Our target is Lin-28 homolog B, an RNA-binding protein, in this sequence: VLILSTAFFYVVCTCDEEPFEPILAGSGYCKWFNVRMGFGFISMTSSEGKPVDPPLDVFVHQSKLVMEGFRSLREGEQVEFTFKRSSKGLESLRVTGPGGGPCSGSDRRPKGKAPPLKHHFKGIIDHH

Our starting binder is this nanobody: EVQLVESGGGLVQAGGSLRLSCVASGISIENNILAWYRQPPGNERDWVATIYKEFTFYADSVKGRFTVSRDNAKNTLYLQMNSLEPEDTATYYCWDDDNEIWGQGTLVTVSS

Co-folded model of the target and the binder:
Amino acid sequence: VLILSTAFFYVVCTCDEEPFEPILAGSGYCKWFNVRMGFGFISMTSSEGKPVDPPLDVFVHQSKLVMEGFRSLREGEQVEFTFKRSSKGLESLRVTGPGGGPCSGSDRRPKGKAPPLKHHFKGIIDHH
Amino acid sequence: EVQLVESGGGLVQAGGSLRLSCVASGISIENNILAWYRQPPGNERDWVATIYKEFTFYADSVKGRFTVSRDNAKNTLYLQMNSLEPEDTATYYCWDDDNEIWGQGTLVTVSS
């Protein structure tokens, strides 16, 4: 089956397609999340069912959060996720709360000393 | 005590290139979330690009034309602007999200 995924599509269409990056499952908690910029990090404490000690940082962008409304995480919030290795480190692909439910999210909103950011960062903060 | 100073603005013809610099003092920028914003004449300040460690993010209007980068040894944030258009005319500001401070701004004027 030649075009089941983006990786297979590239292998069929170009010679410079890289092999599949393994998609792994992890769990942990939100280390920090910047609501103005729409990204943060998860401290992963378990990968593929095995403990991770010390925890490893996993990048998270608001677009990967499974939730209603404003996409964010609260510091310390428990999460389950899929992730992969990239040239920049570990990156989440889909992030949920425990048991696959929606993320809880932060009560914070983009405001404070910065100017009102009515023009939200398109690559960081999405409108639902 | 913490200061951000932009430079490199000026007058440039459409299609040209310009590199802006933002020198930080009183902090190390290596672990901070840094951004470029711009304020076109008579308009609100708009986000342009963000950098954190190896991660970069761009507004759709500049993606592919602008590149944000930093030099940790010089404690300097850069914005390389290529294929400039008259709509890119604005005062450009650097922003340190961790310290919540702005630079003073540098004016970029793109003539048609």
């Amino acid at each position: 089956v030649l075009i089941l995924s983006t990786a297979f599509f590239y292998v069929v269409c170009t010679c410079d397609e890289e092999p599949f990056e393994p998609i792994l499952a992890g769990s942990g908690y939100c280390k920090w999340f910047n609501v103005r910029m729409g990204f943060g990090f998860i401290s992963m404490t378990s990968s593929e069912g095995k403990p991770v000690d010390p925890p490893l940082d996993v990048f998270v962008h608001q677009s990967k959060l499974v939730m209603e409304g404003f996409r964010s995480l609260r510091e310390g919030e428990q999460v389950e996720f899929t992730f992969k290795r990239s040239s920049k480190g570990l990156e989440s692909l889909r992030v949920t709360g425990p048991g696959g439910g929606p993320c809880s999210g932060s009560d914070r909103r983009p405001k404070g000393k910065a100017p009102p950011l009515k023009h939200h960062f398109k690559g960081i903060i999405d409108h639902h | 005590e913490v200061q951000l100073v932009e430079s490199g603005g000026g007058l440039v013809q459409a299609g040209g290139s310009l590199r802006l610099s933002c020198v930080a003092s009183g902090i190390s920028i290596e672990n901070n979330i840094l951004a470029w914003y711009r304020q076109p004449p008579g308009n609100e300040r708009d986000w342009v690009a963000t950098i954190y460690k190896e991660f970069t993010f761009y507004a759709d209007s500049v993606k592919g034309r602008f590149t944000v980068s930093r030099d940790n040894a010089k404690n300097t944030l850069y914005l390389q602007m290529n294929s400039l258009e008259p709509e890119d005319t604005a005062t450009y500001y650097c922003w340190d999200d961790d310290n919540e401070i702005w630079g003073q701004g540098t004016l970029v004027t793109v003539s048609s």

The site is built on strands carrying the target's Trp32, Asn34, Phe39, Phe41, Phe59 and His61. Nearby loops supply Arg36, Met37 and Lys88, and another stretch runs from Lys113 to Leu117. Both chains are numbered sequentially, without an antibody numbering scheme.

Every structure and outcome here is computed, and none is measured. Each mutant is made from the running best and compared with it, beginning with the starting design.

## Mutant 1

We begin with Ala35Tyr + Glu54Phe + Trp95Met. In CDR1, Ala35 grazes the target's Met37; in CDR2, Glu54 lies against its Lys88; and in CDR3, Trp95 rests on its Ala114. The mutant ranks far worse. The model cannot place it with confidence, so we have no new contacts to read and cannot yet single out a cause.

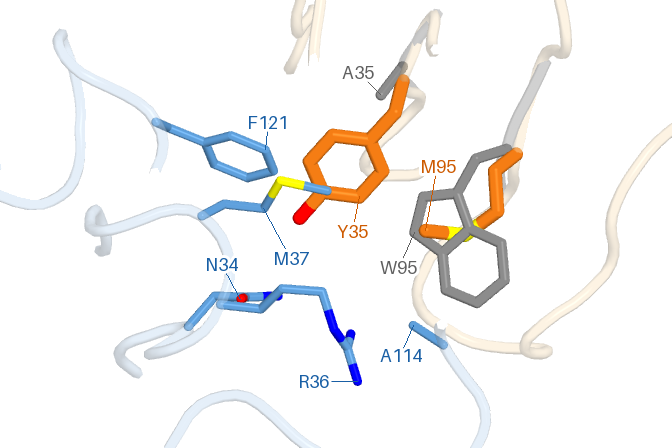
Trp95Met and Ala35Tyr are laid onto the earlier pose near target Arg36, Met37 and Ala114, with old side chains gray, new ones orange and target residues blue. The close-ups each come from a single predicted structure, whose polar contacts are dashed; the description keeps to bonds found in a majority of the models.

## Mutant 2

Next is Phe55Trp, in CDR2, where the phenylalanine meets the target's Phe41, Phe59, Lys88 and Glu91. The replacement is predicted to weaken binding. Tryptophan reaches target Gly89 and Leu90 and leaves Glu91, but the pose shifts, and the binder's Ile33 and Tyr52 both lose target Phe39. In this setting, the larger ring seems to fit at its neighbors' expense.

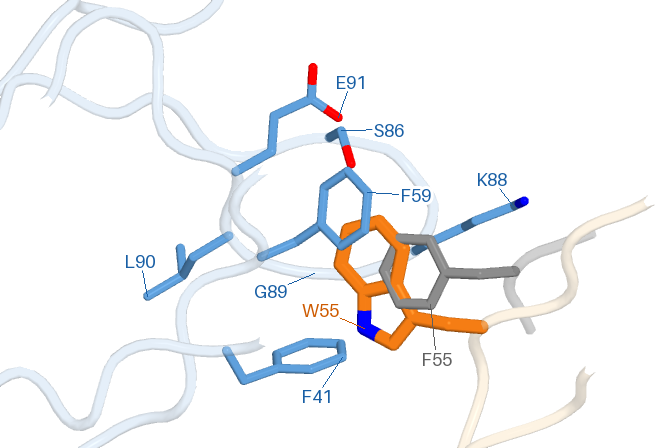
Phe55Trp is shown with target Phe41, Phe59 and Lys88 through Glu91.

## Mutant 3

Now take Ser28Thr + Asn31Ser + Glu54Ser. The CDR1 residues Ser28 and Asn31 have no lasting contact with the target, while Glu54 touches its Lys88. Together these are predicted to be strongly deleterious, and no reliable pose emerges. The contacts do not explain so large an effect.

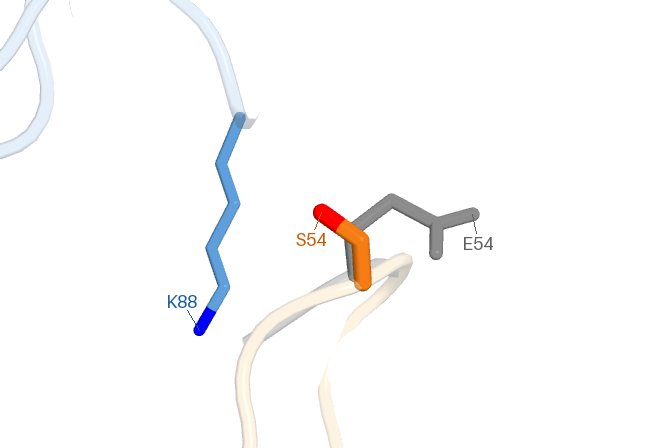
Glu54Ser is overlaid on the earlier pose beside target Lys88.

## Mutant 4

Tyr52Asn changes a CDR2 ring that lies against the target's Trp32, Phe39 and Phe41. This one is predicted to bind far worse, with its placement uncertain. A short, polar amide probably cannot cover that aromatic surface as tyrosine does.

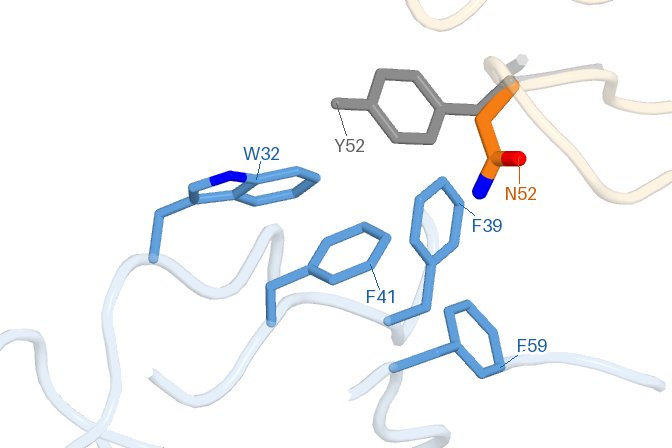
Tyr52Asn is laid onto the earlier pose with target Trp32, Phe39 and Phe41.

## Mutant 5

Further along CDR2 we try Phe57Arg, at a residue touching the target's Phe39 and Phe59. It is predicted to destabilize the complex severely, and the model finds no convincing arrangement. A likely reason is the cost of putting a long, charged side chain against nonpolar rings.

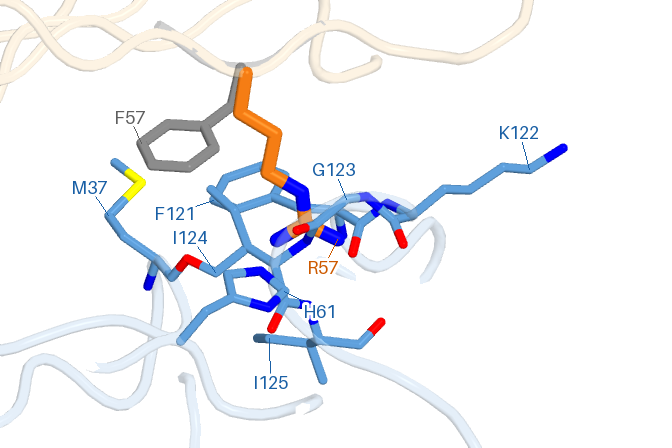
Phe57Arg is overlaid on the earlier pose near target Met37, His61 and Phe121.

## Mutant 6

Here is Ala35Tyr alone, where the alanine only brushes the target's Met37. The result ranks far worse and has no dependable pose. There may simply be no room for a ring here. This replacement would be enough to account for mutant 1, whose other changes remain unjudged.

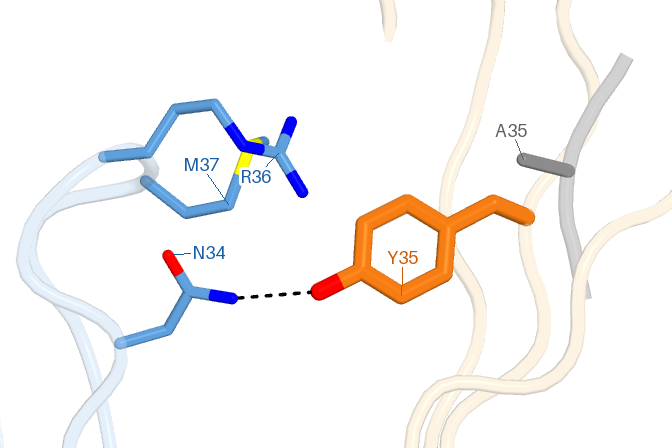
Ala35Tyr is shown with target Asn34, Arg36 and Met37.

## Mutant 7

With Tyr52Leu we return to the ring facing the target's Trp32, Phe39 and Phe41. Predicted binding weakens sharply, and the docking is unresolved. Taken with the asparagine result, this suggests that being hydrophobic is not enough: the position seems to need tyrosine's broad, flat shape.

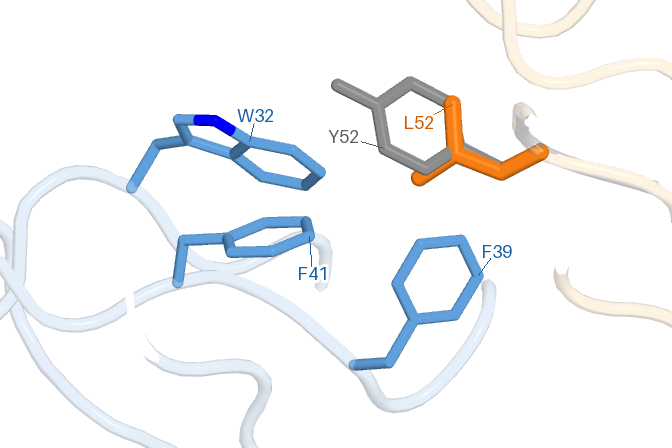
Tyr52Leu is laid onto the earlier pose against target Trp32, Phe39 and Phe41.

## Mutant 8

Consider Phe55Leu + Phe57His + Asp97Glu. Between them, the phenylalanines cover the target's Phe39, Phe41, Phe59, Lys88 and Glu91. Asp97, in CDR3, makes a hydrogen bond to target Asn34 and a salt bridge with Arg36, and touches Met37. The combination is predicted to be highly deleterious. No trustworthy pose results; reduced nonpolar coverage or an overlong acid could each be responsible.

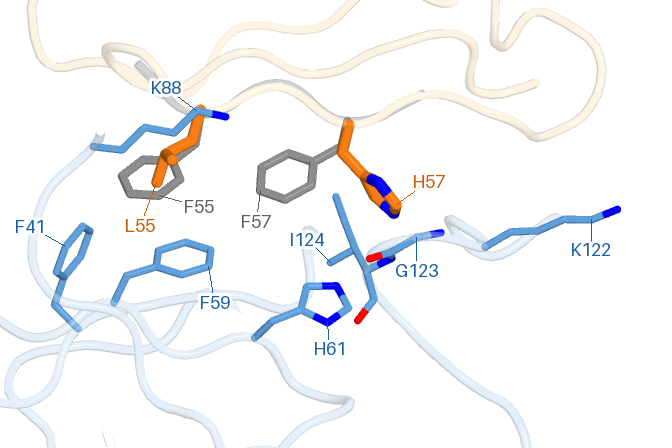
Phe57His and Phe55Leu are overlaid on the earlier pose with target Phe41, Phe59, His61 and Lys88.

## Mutant 9

Next comes Ile33Tyr + Trp95Val + Asp97Tyr. Ile33, in CDR1, nestles among the target's Trp32, Asn34, Met37 and Phe39. Trp95 touches its Ala114, and Asp97 pairs with its Asn34 and Arg36. This mutant is predicted to bind much worse and cannot be positioned reliably. The salt bridge is necessarily gone, and the new rings may crowd the same target loop, but we cannot separate these effects.

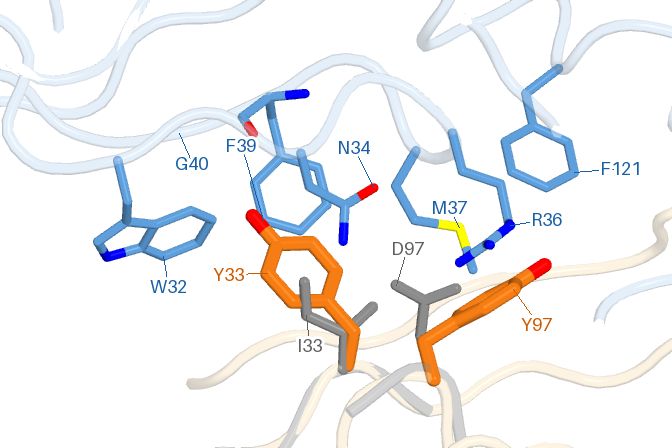
Ile33Tyr and Asp97Tyr are laid onto the earlier pose around target Trp32, Asn34, Arg36, Met37 and Phe39.

## Mutant 10

In Ile33Asn + Glu54Trp + Glu100Leu, we change the isoleucine beside target Trp32 and Phe39, the glutamate at target Lys88, and a CDR3 glutamate that forms a salt bridge with target Arg36. The ranking is far worse, with no settled pose. Lost nonpolar contact, added bulk and lost charge pairing are all plausible contributors.

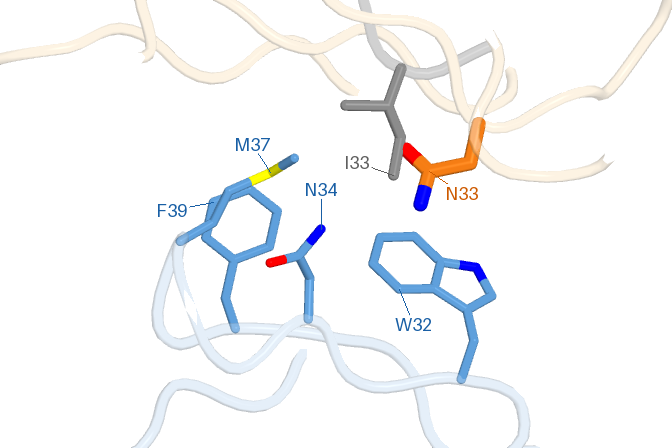
Ile33Asn is shown among target Trp32, Asn34, Met37 and Phe39.

## Mutant 11

Now we try Glu30Lys + Glu54Ser + Phe55Tyr. Glu30, in CDR1, has no persistent target contact. Glu54 meets the target's Lys88, and Phe55 its Phe41, Phe59, Lys88 and Glu91. The set is predicted to be beneficial and becomes the running best.

Lys30 also lacks a steady partner, Ser54 just skims target Lys88, and Tyr55 keeps the old ring's contacts except Glu91. Those contacts do not explain the gain, and no one replacement can take the credit. Since Glu54Ser also appears in mutant 3, serine there is evidently tolerable in some company.

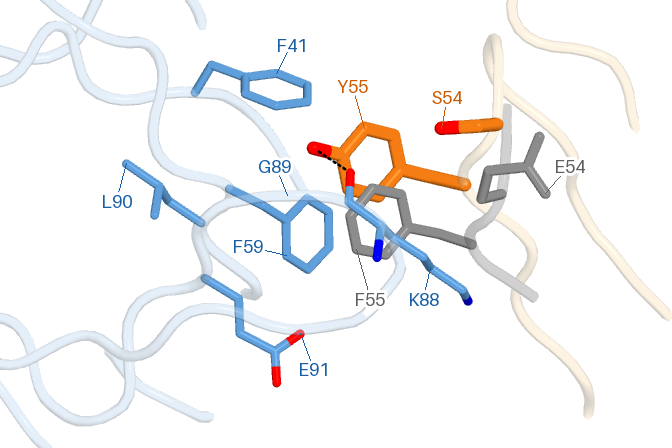
Phe55Tyr and Glu54Ser are shown with target Phe41, Phe59 and Lys88.

## Mutant 12

On this new background comes Tyr55Trp, with the tyrosine resting against the target's Phe41, Phe59 and Lys88. It is predicted to weaken binding greatly. Tryptophan adds target Gly89, but the pose moves, and the binder's Ile33 loses target Asn34, Met37 and Phe39. As in mutant 2, fitting the larger ring appears to pull CDR1 out of place.

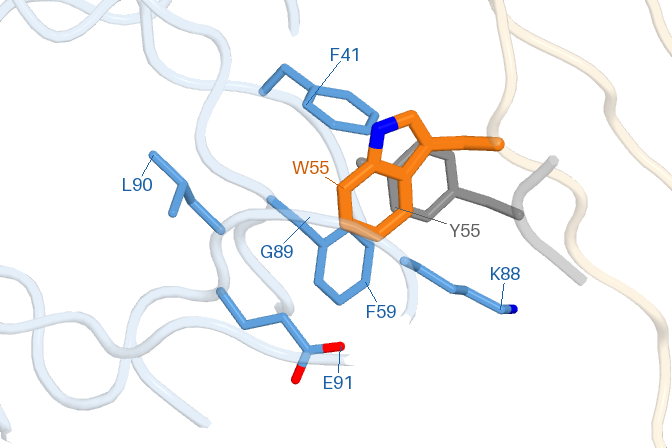
Tyr55Trp is shown beside target Phe41, Phe59, Lys88 and Gly89.

## Mutant 13

Ile33Ala shortens the side chain lying among the target's Trp32, Asn34, Met37 and Phe39. The complex is predicted to be greatly destabilized, and its geometry becomes uncertain. Because the replacement stands alone, we can reasonably infer that isoleucine fills a space that a methyl group cannot.

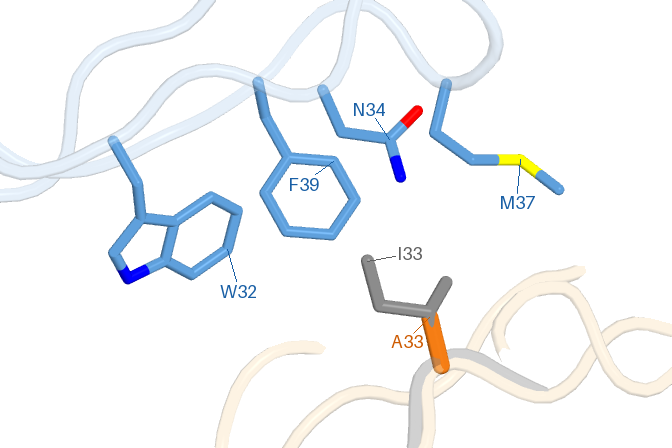
Ile33Ala is overlaid on the earlier pose with target Trp32, Asn34, Met37 and Phe39.

## Mutant 14

Take Thr50Met + Tyr52Val + Trp95Tyr. Thr50, in CDR2, lightly touches the target's Met37 and Phe39; Tyr52 covers its Trp32, Phe39 and Phe41; and Trp95 now meets its Lys113 and Ala114. This ranks far worse, without a credible pose. Losing the ring at 52 is a natural suspect after mutants 4 and 7, though valine is not tested alone.

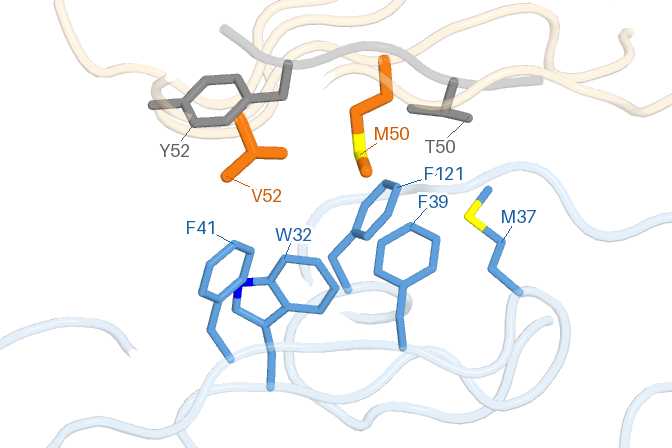
Tyr52Val and Thr50Met are shown with target Trp32, Met37, Phe39 and Phe41.

## Mutant 15

Ile33Phe + Tyr52Val + Phe57Trp alters residues that all touch the target's Phe39, with Trp32 also on one side and Phe59 on the other. The mutant is predicted to bind far worse, and the model cannot settle on a placement. Extra rings at 33 and 57 do not appear to make up for the missing one at 52, and may add crowding.

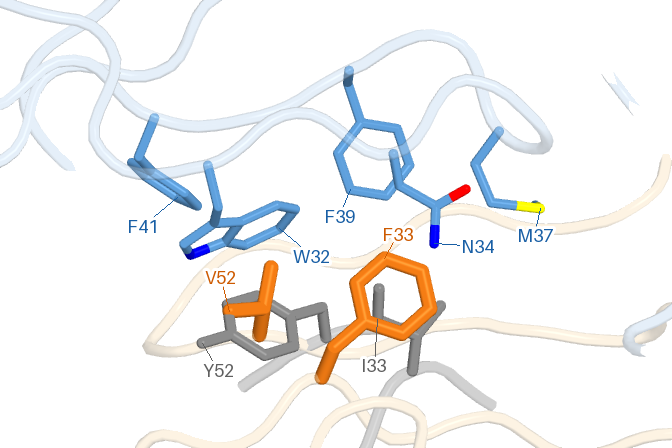
Ile33Phe and Tyr52Val are shown against target Trp32, Met37, Phe39 and Phe41.

## Mutant 16

Next is Phe57Leu, again at the ring touching the target's Phe39 and Phe59. The replacement is predicted to strengthen binding, and we carry it forward. Leucine keeps those partners and adds target His61. Elsewhere, the binder's Ser54 gains a hydrogen bond to the backbone of target Lys88, and framework Asp46 gains a salt bridge with target Lys113, while some contacts along the target's Lys113 to Leu117 stretch are lost. A smaller side chain that stays nonpolar may let CDR2 settle more comfortably.

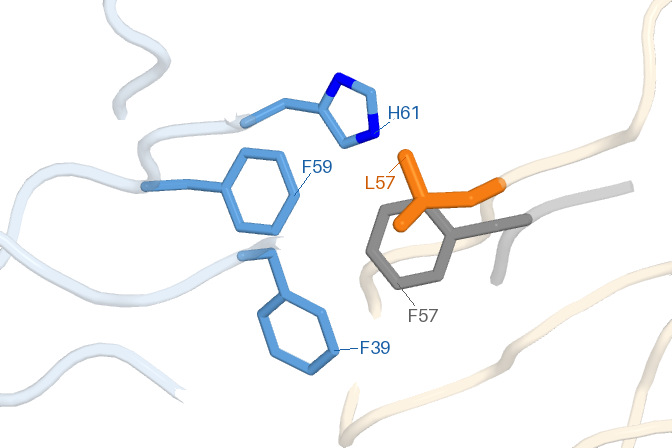
Phe57Leu is shown with target Phe39, Phe59 and His61.

## Mutant 17

We revisit Tyr55Trp, now with Leu57 present. The tyrosine touches the target's Phe41, Phe59 and Lys88 and makes a hydrogen bond to the backbone of its Leu90. This mutant ranks better and takes over as the running best.

Tryptophan gives up that hydrogen bond but keeps the other partners and spreads across target Gly89, Leu90 and Glu91. The only sequence difference from mutant 12 is leucine at 57, which plausibly leaves room for the larger ring without displacing the binder.

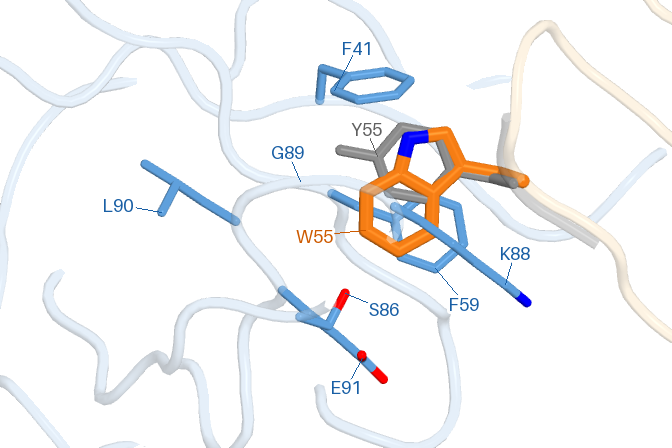
Tyr55Trp is shown with target Phe41, Phe59 and Lys88 through Glu91.

## Mutant 18

Consider Ser54Gly + Thr56Leu + Asp97Ser. In CDR2, Ser54 and Thr56 both make hydrogen bonds to the target's Lys88, while Asp97 engages its Asn34, Arg36 and Met37. The replacements are predicted to be severely deleterious, leaving the pose undetermined. Removing the hydroxyls and the charge probably disrupts polar contacts in both loops, though their shares are unknown.

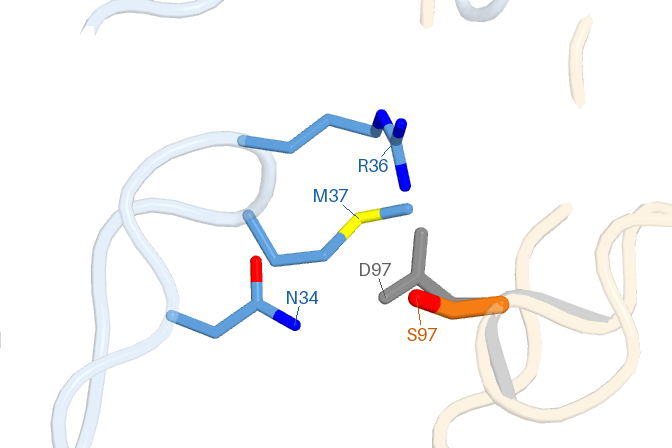
Asp97Ser is laid onto the earlier pose near target Asn34, Arg36 and Met37.

## Mutant 19

Here we have Ile33Pro + Thr50Ile + Leu57Tyr. Ile33 sits among the target's Trp32, Asn34, Met37 and Phe39; Thr50 grazes its Met37 and Phe39; and Leu57, in the current model, touches its Phe39 and His61. Binding is predicted to be much weaker.

The pose shifts, and Pro33 loses target Trp32 and Asn34. Ile50 presses on target Met37 and Phe39, and Tyr57 trades target Phe39 for Phe59 and a hydrogen bond to Ser63. Ser54 loses its backbone hydrogen bond to target Lys88. The new contacts apparently fail to repay these losses.

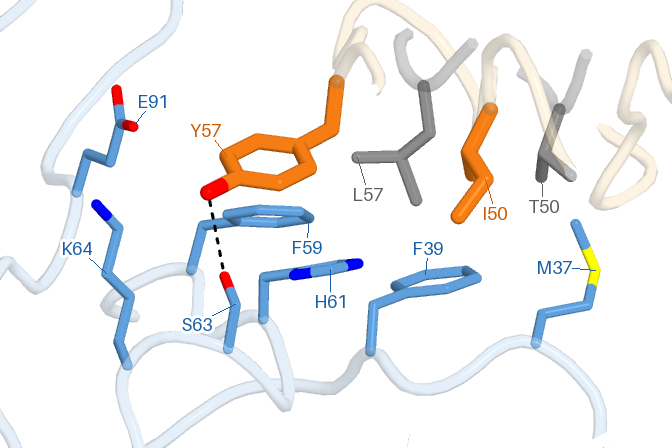
Leu57Tyr and Thr50Ile are shown with target Met37, Phe39, Phe59, His61 and Ser63.

## The design and its target

The best design overall is mutant 17: EVQLVESGGGLVQAGGSLRLSCVASGISIKNNILAWYRQPPGNERDWVATIYKSWTLYADSVKGRFTVSRDNAKNTLYLQMNSLEPEDTATYYCWDDDNEIWGQGTLVTVSS

It carries Glu30Lys + Glu54Ser + Phe55Trp + Phe57Leu, ranks far better than the start, and has a confidently modelled interface.

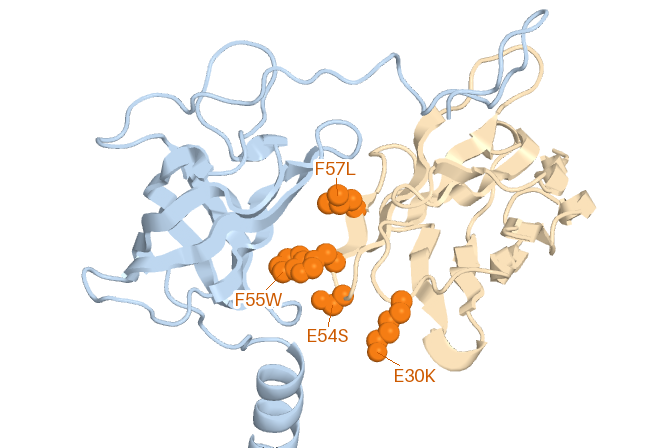
The whole final complex has the target in pale blue, the binder in pale orange and the side chains that differ from the start as orange spheres.

So what does this target want? The predictions favor close nonpolar coverage of its aromatic face: a branched isoleucine at binder position 33 against target Trp32, Met37 and Phe39, and tyrosine at 52 across target Trp32, Phe39 and Phe41. They favor tryptophan at 55, over target Phe41 and Phe59, when it is paired with the compact leucine at 57.

Around that core, the best model has Ser54 and Thr56 hydrogen-bonding to target Lys88, and Asp97 pairing with target Asn34 and Arg36, although none of these is tested alone. The binder's Tyr37, Arg45, Asp46, Trp95 and Trp102 meet the target's Lys113 to Leu117 stretch.

The predictions argue against shrinking Ile33, removing the ring at 52, putting tyrosine at 35 or arginine at 57, and combining Trp55 with Phe57. Above all, they favor choosing the side chains at 55 and 57 together.